Changing a minibinder against a bacterial pyridoxamine 5'-phosphate oxidase N-terminal domain-containing protein

Target sequence: MSQGKETIVSYLTSVPAWYLSTVEETPEGPRPHVRPFSFAMMQDGDIQFCTATTKDCYREMAANPSVELTAWKSGAGWVILRGKANLTDTADARTREEGFKHMVALGEDWASADDERLTFFTIEEAEAWICDIDGSWNPVEL

Starting binder: SEAEAEFNRIKDIAVHQVTLMFGLTDDLEAEFVELLDGINPDDPDWLKQMGKTAKDIQREAVRRQGLTEADWEAKMKFYFGN

Predicted structure:
Amino acid sequence: MSQGKETIVSYLTSVPAWYLSTVEETPEGPRPHVRPFSFAMMQDGDIQFCTATTKDCYREMAANPSVELTAWKSGAGWVILRGKANLTDTADARTREEGFKHMVALGEDWASADDERLTFFTIEEAEAWICDIDGSWNPVEL
Amino acid sequence: SEAEAEFNRIKDIAVHQVTLMFGLTDDLEAEFVELLDGINPDDPDWLKQMGKTAKDIQREAVRRQGLTEADWEAKMKFYFGN
């Protein structure tokens, strides 16, 4: 199994939020957005993320799949994961239930894990790095 | 039991994330844990009860920081919103 992906998930689940950058296609040119996220989970050797199909970030990723995320972990360093969002929802029942429980347990109002708006995505063609607290950049084997 | 194990796992996530996101003091974190431990894991609504407790603790943390309900709403939108 990929130790690199496990390490990334460890960073993402040990911080109050991590940040996903998306690109909005506009008539005036590409526009970056950045938003906080908190959920990440391993499924079948890949990292599953979740969002809602009604959110702007979902529409942005559907039109332009280029994404990059970062998380700062106090006392350890930070992670970057860059790639292309794959919005094909491949979450199994366990992953879907975990995403739902995660959001509700933190105070979000979701009525059911089966809500069609709750969707899962992966990041493909991915590159990752960890910058340690001493300033060294370390590519992560995915 | 499986119900207790699942409940405790989700509880640990909630305590960890809410503490980090809202900067809970040690005593408020302990109060959060105590309130969650009062939830019956066999109650089919335990998850909703946990979410309600999490919101109550978040509001209390914000209040103790000298902030308002609008600030709590802004933090929720920042972390979980659009």

All structures and binding outcomes here are computed predictions, not measurements.

1. Q: Could p.Arg9Lys/p.Asp27Glu/p.Asn40Asp give the starting binder a tighter hold on the target? A: No, the predicted hold stays similar. In the binder's first helix, Arg9 forms a salt bridge with the target's Glu98, which the shorter lysine only grazes. Binder positions 27 and 40 make no lasting contact before or after. The binder shifts, trading some contacts for others, and the starting design remains the running best.

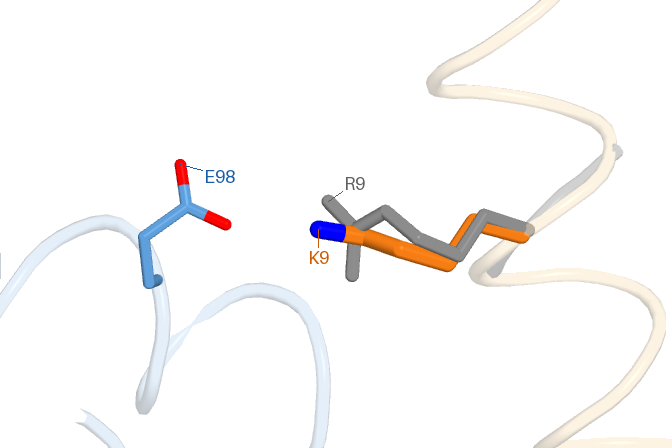
The p.Arg9Lys change and target Glu98, with the old binder overlaid on the new pose, the old side chain gray, the new orange and the target residue blue. Dashes in these pictures mark polar contacts in a single prediction; the text follows the consensus of the predictions, so the two can differ.

2. Q: Would you keep the p.Ala14Leu/p.Leu47Asp/p.Phe78Val mutant or drop it? A: Drop it; predicted binding suffers badly. Leu47, in the binder's third helix, rests against the target's Phe100, Lys101, Val104 and Ala105. Aspartate loses Phe100 and Ala105, and its charge probably suits this largely nonpolar patch poorly. Binder Val78 lets go of target Pro36, while binder Leu14 adds target Leu106 in a shifted pose.

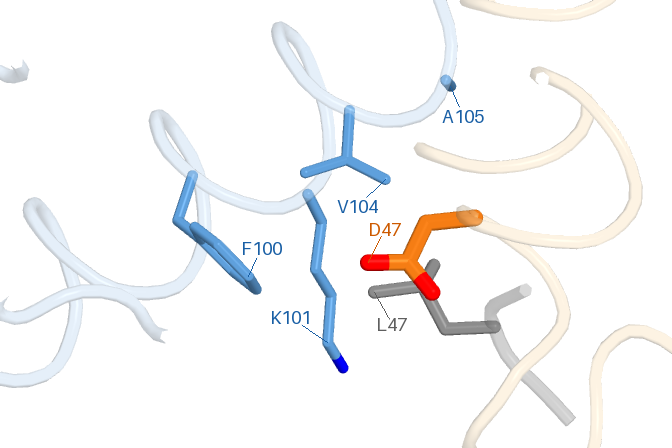
The p.Leu47Asp change beside target Phe100, Lys101, Val104 and Ala105.

3. Q: Does p.His16Thr/p.Leu20Arg/p.Lys55Thr help, hurt or make no difference? A: It helps greatly in the prediction. In the binder's first helix, Leu20 lies against target Val15 and Pro16. Arginine instead runs along target Thr13, Ser14 and Val15, taking over the hydrogen bond to the Thr13 backbone from binder His16. A long hydrogen-bond donor plausibly suits this helix end, though no change is tested alone. Binder Thr55 still meets target Gly107 but loses the salt bridge to Asp109. This mutant becomes the running best.

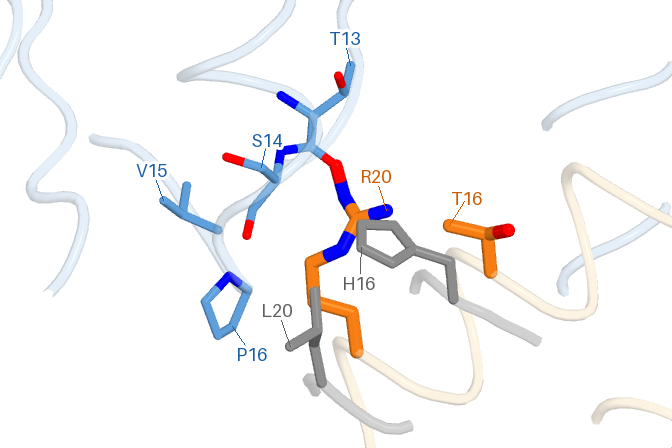
The p.Leu20Arg/p.His16Thr changes with target Thr13 through Pro16.

4. Q: What consequence does p.Thr16His/p.Val18Thr/p.Arg20Leu have for binding? A: Predicted binding becomes much weaker. Binder Leu20 cannot replace arginine's hydrogen bond to target Thr13, and binder His16 does not recover it, merely brushing target Pro16. Losing that anchor may contribute. Binder position 18 hardly reaches target Leu106 with either side chain.

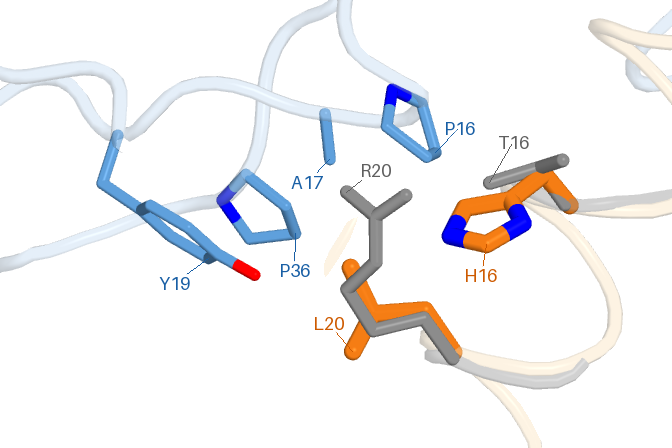
An overlay of p.Arg20Leu/p.Thr16His with target Pro16, Ala17, Tyr19 and Pro36.

5. Q: Is it true that p.Glu6Asp/p.Arg20Leu/p.Gly23Glu would leave binding unaffected? A: No, predicted binding would drop sharply. The binder shifts, and its Leu20 settles on target Pro16 and Ala17 without the bond to Thr13. Binder Asp6 preserves the salt bridge to target Lys101 but sits near the like-charged Glu98, a possible repulsion. The binder's loop position 23 stays out of steady contact.

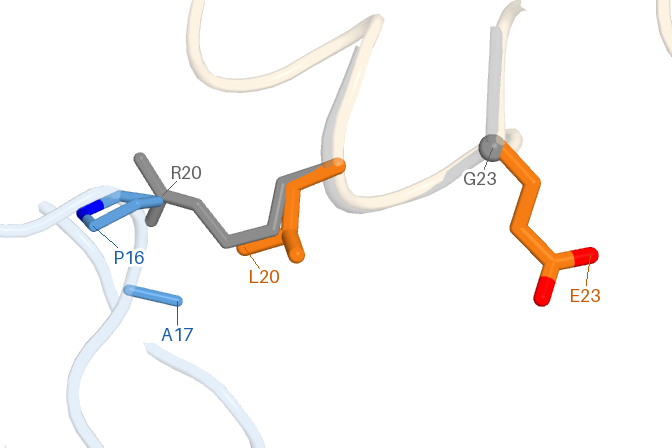
An overlay of p.Arg20Leu/p.Gly23Glu with target Pro16 and Ala17.

6. Q: Which direction does binding move with p.Glu6Asp/p.Arg9Lys/p.Thr55Arg? A: Steeply downward, as modelled. Binder Asp6 and Lys9 retain the salt bridges to target Lys101 and Glu98, respectively, and binder Arg55 adds a hydrogen bond to the target's Gly107 backbone. However, Asp6 lies near Glu98, and binder Ala54 and Phe78 lose packing. These contacts do not readily explain so large a fall.

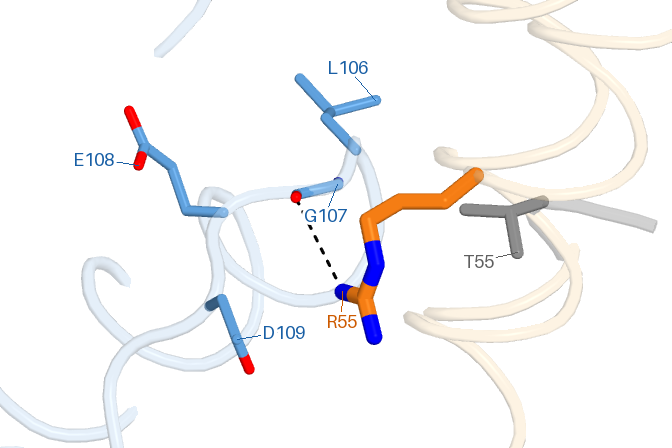
The p.Thr55Arg change beside target Leu106 through Asp109.

7. Q: Could p.Arg20Glu/p.Tyr79Ala/p.Asn82Asp tighten the binder's hold? A: No, the predicted hold is far looser. Binder Glu20 touches only target Ser14, and its carboxylate cannot donate a hydrogen bond. In the binder's fourth helix, Ala79 still bonds through its backbone but lacks the ring that covers target Pro16 and Ala17. The binder's terminal Asp82 gives up target Phe37 and Thr51. Any of these losses could matter.

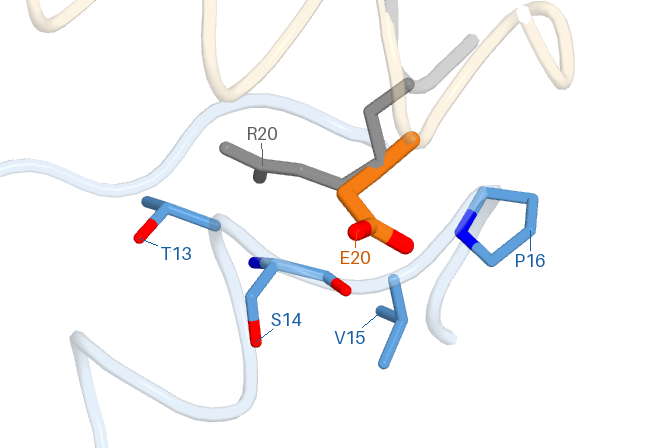
The p.Arg20Glu change with target Thr13 through Pro16.

8. Q: Would you keep or drop p.Arg9Lys/p.Ile10Leu/p.Arg20Leu? A: Either way; predicted binding hardly moves. Binder Leu20 only skims target Tyr19, but the pose shifts and binder Lys9 leaves target Glu98 to bond with the Thr13 backbone. Binder position 10 moves from target Lys101 to His102 and Ala105. The replacement bond may compensate for losing Arg20. The running best is unchanged.

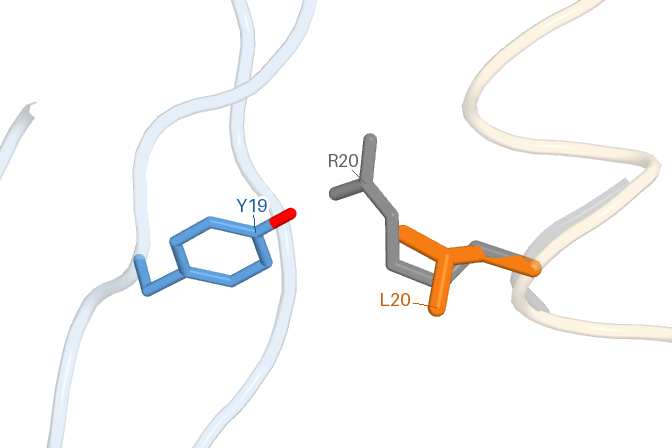
An overlay of p.Arg20Leu with target Tyr19.

9. Q: How would you rate p.Arg20Trp/p.Tyr79Val/p.Phe80Asn: helpful, harmful or neutral? A: Very harmful to predicted binding. Binder Trp20 lies on target Ala17 and Tyr19 instead of bonding to Thr13. Binder Val79 loses target Pro16, Ala17 and Ser38, while binder Asn80 exchanges target Leu106 and Glu108 for Lys55. Removing neighbouring aromatic rings probably helps unseat the fourth helix.

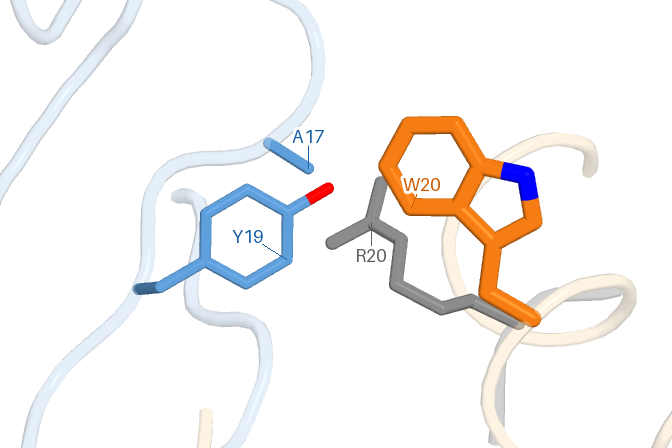
An overlay of p.Arg20Trp with target Ala17 and Tyr19.

10. Q: What does p.Gln17Arg/p.Arg20Leu/p.Asn40Asp do to binding? A: Computed binding becomes much weaker. In the binder's first helix, Arg17 keeps glutamine's contact with target Leu106 and adds Ser38, but forms no hydrogen bond. Binder Leu20 loses the bond to target Thr13, and binder Asp40 has no steady partner. The shifted pose also sheds packing at binder Ile10, Ala54 and Phe78, apparently outweighing the gains.

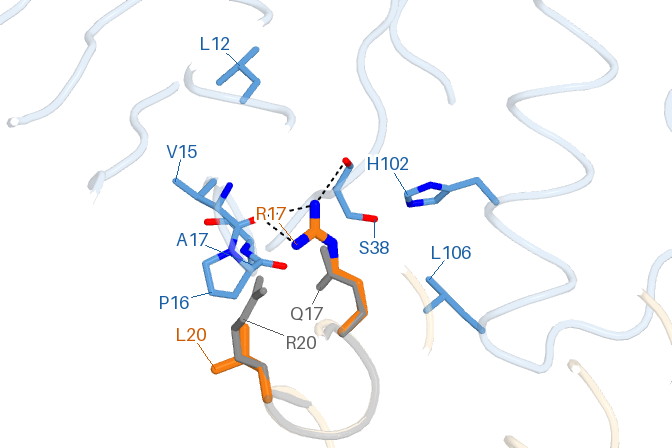
An overlay of p.Gln17Arg/p.Arg20Leu with target residues including Pro16, Ala17, Ser38 and Leu106.

11. Q: Would p.Met50Ser/p.Phe78Leu/p.Phe80Leu leave binding unaffected? A: No, it is predicted to drop heavily. Binder Ser50 loses methionine's contact with target Ala105. Binder Phe78 spans target Ala17, Tyr19 and Pro36, whereas leucine keeps only Pro36. Binder Leu80 leaves target Leu106 and Glu108, and the binder's unchanged Tyr79 loses contacts too. The target may need broad rings here, beyond simple hydrophobicity.

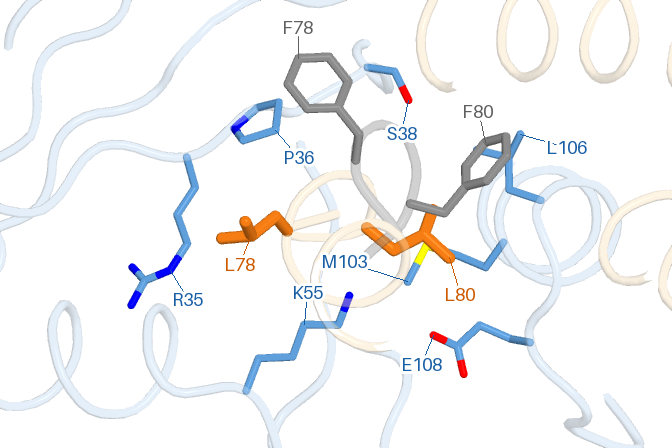
The p.Phe80Leu/p.Phe78Leu changes among target residues including Pro36, Lys55, Leu106 and Glu108.

12. Q: Which way does binding go with p.Glu6Asp/p.Arg9Leu/p.Asn82Thr? A: Far downward in the prediction. Binder Leu9 cannot form the salt bridge to target Glu98, and binder Asp6 brings negative charge near that same glutamate, probably a poor combination. As the pose shifts, binder Thr82 meets target Met103, giving up asparagine's packing against target Phe37 and hydrogen bond to Thr51.

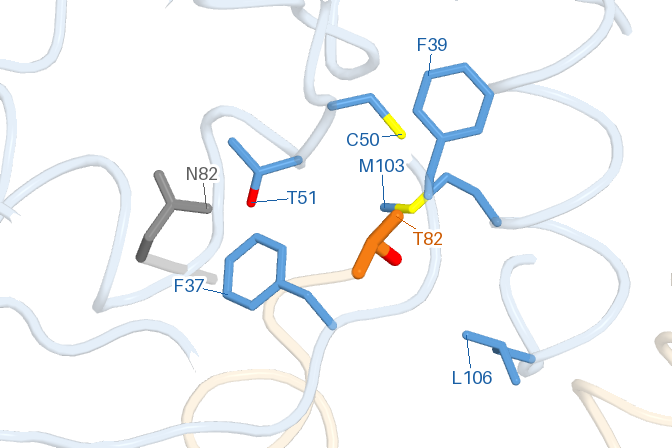
An overlay of p.Asn82Thr with target residues including Phe37, Thr51 and Met103.

13. Q: Could p.Met21Gln/p.Gly51Phe/p.Tyr79Trp give a tighter hold? A: No, the predicted hold is much looser. No reliable arrangement of the complex emerges, so the new contacts are unknown. In the running best, binder Gly51 lies just within reach of target Val104, Ala105 and Gly107, where a phenyl ring might not fit. Enlarging binder Tyr79 or making Met21 polar could also contribute.

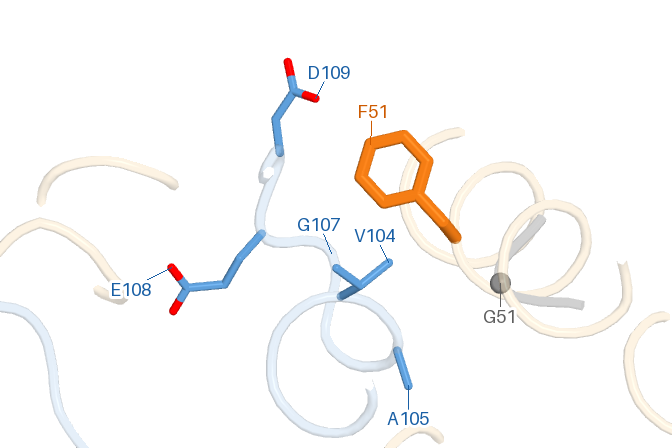
The p.Gly51Phe change with target residues including Val104, Ala105 and Gly107.

14. Q: Is p.Arg9Glu/p.Gln17Asn/p.Leu47Val a mutant to keep or to drop? A: Drop it; modelled binding suffers greatly. Reversing the charge at binder position 9 removes the salt bridge to target Glu98, and the binder's shorter Val47 no longer reaches target Phe100. Binder Asn17 retains target Leu106 and adds a hydrogen bond to the Pro16 backbone, seemingly too little to compensate.

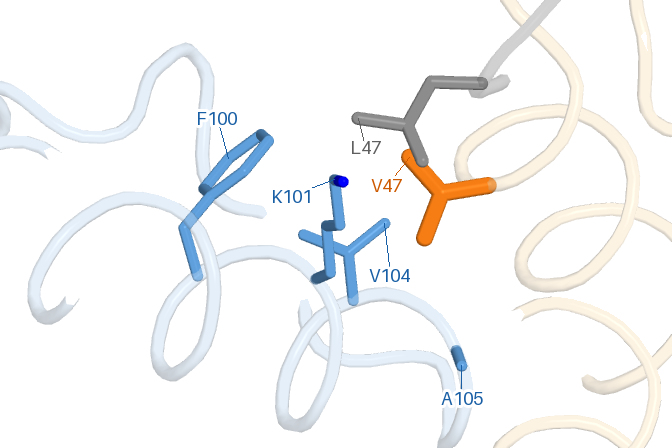
The p.Leu47Val change beside target Phe100, Lys101, Val104 and Ala105.

15. Q: Is p.Thr16His/p.Gln17Arg/p.Thr55Lys helpful, harmful or neutral? A: Helpful, according to the prediction. Where binder Gln17 simply rests on target Leu106, arginine also bonds to the backbone of target Thr13, Val15, Pro16 and Ser38. Its guanidinium group can donate in several directions, which plausibly suits clustered carbonyls. Binder His16 bonds to target Thr13, while binder Arg20 now only leans on target Ser14. Binder Lys55 keeps the contact with target Gly107. Arg17 forms no such network in mutant 10, so its neighbours appear to matter. This mutant becomes the running best.

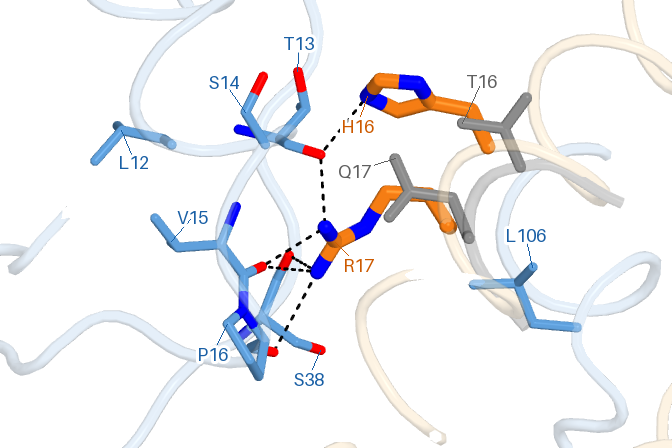
The p.Gln17Arg/p.Thr16His changes with target Leu12 through Pro16, Ser38 and Leu106.

16. Q: What consequence does p.Arg20Trp/p.Leu47Met/p.Phe78Asp have? A: Predicted binding becomes far weaker. Binder Trp20 moves from target Ser14 to Ala17 and Pro36, and binder His16 and Arg17 lose their bonds to target Thr13. Binder Met47 misses target Val104 and Ala105. Binder Asp78 trades ring packing for a salt bridge to target Arg35, but lies near the target's Asp56, which may offset that attraction.

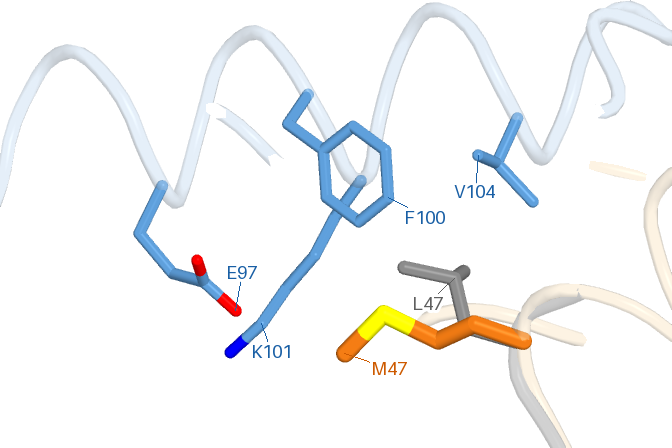
An overlay of p.Leu47Met with target Glu97, Phe100, Lys101 and Val104.

17. Q: Is it true that p.Ile13Leu/p.Lys55Gly/p.Tyr79Glu leaves binding as it is? A: No, computed binding falls a long way. Binder Glu79 loses tyrosine's contacts with target Pro16, Ala17 and Ser38, an uncharged surface that probably offers a carboxylate little. Binder Gly55 loses target Gly107, and part of binder Arg17's network disappears. Binder Leu13 meets target His102, as isoleucine does.

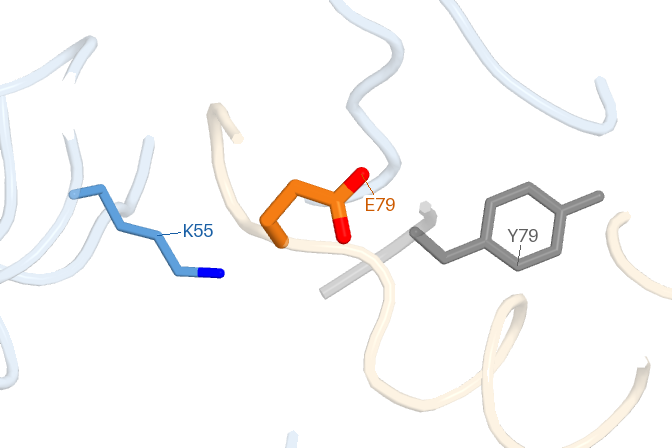
An overlay of p.Tyr79Glu with target Lys55.

18. Q: Which direction does p.Ile13Ser/p.Ala14Tyr/p.Phe80Gly move binding? A: Sharply downward, as predicted. Binder Ser13 loses target His102, although binder Tyr14 now hydrogen-bonds to that histidine and covers target Ala105 and Leu106. Binder Gly80 has no side chain to lay against target Leu106 and Glu108. The pose shifts, possibly from added bulk at one site and lost packing at the others.

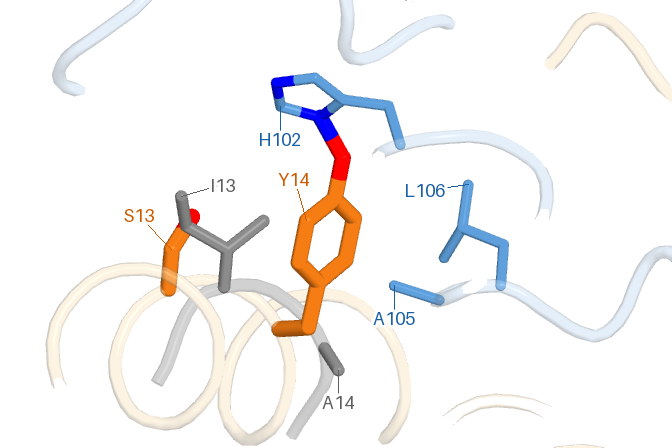
An overlay of p.Ala14Tyr/p.Ile13Ser with target His102, Ala105 and Leu106.

19. Q: Could p.Arg20Leu/p.Glu34Arg/p.Ala54Ser tighten the hold on the target? A: No, the expected hold is far looser. Binder Leu20 lies on target Val15 and Pro16 instead of Ser14, while binder Arg17 and Tyr79 lose hydrogen bonds to target Ser38. Arg20 may therefore support its neighbours in this design. Binder Ser54 gains a bond to the target's Ala105 backbone, and binder position 34 has no stable contact either way.

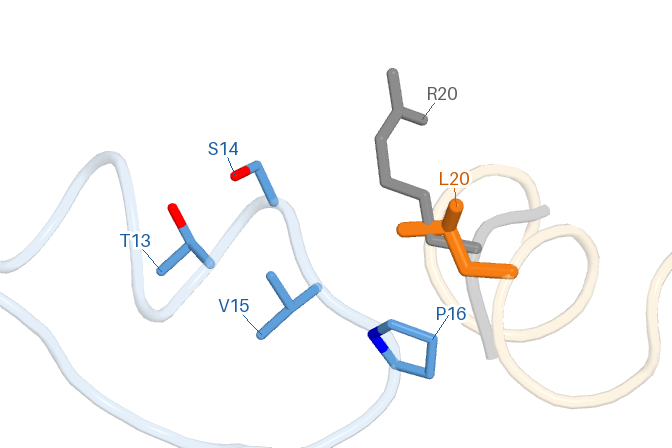
The p.Arg20Leu change with target Thr13 through Pro16.

The overall best is mutant 15: SEAEAEFNRIKDIAVHRVTRMFGLTDDLEAEFVELLDGINPDDPDWLKQMGKTAKDIQREAVRRQGLTEADWEAKMKFYFGN

It is predicted to bind far better than the starting design. Because binder His16 and Lys55 are restored, the net difference is just p.Gln17Arg/p.Leu20Arg.

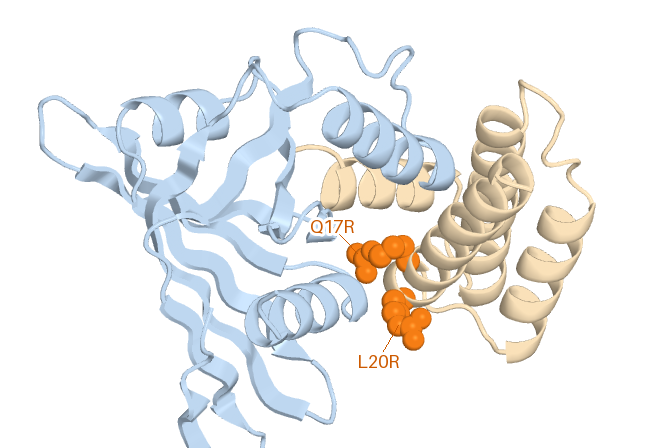
The final complex, with the target pale blue, the binder pale orange and the p.Gln17Arg/p.Leu20Arg side chains as orange spheres.

The predictions favor long hydrogen-bond donors facing the target's backbone around Thr13 to Pro16 and Ser38. Binder Arg17 supplies these bonds with His16, and with Arg20 alongside. Replacing Arg20 is tolerated only in the mutant where binder Lys9 reaches target Thr13.

Along the target's helix from Glu98 to Leu106, they favor complementary charges at binder Glu6 and Arg9, and nonpolar packing from binder Ile10, Ile13, Ala14, Leu47, Met50 and Ala54. Near the binder's end, they favor aromatic rings at positions 78, 79 and 80, followed by a hydrogen-bonding Asn82.

Since the changes come in groups, the warnings are inferences: avoid removing those rings, shortening or charging binder Leu47, adding bulk at binder positions 14 and 51, or bringing negative charge near target Glu98.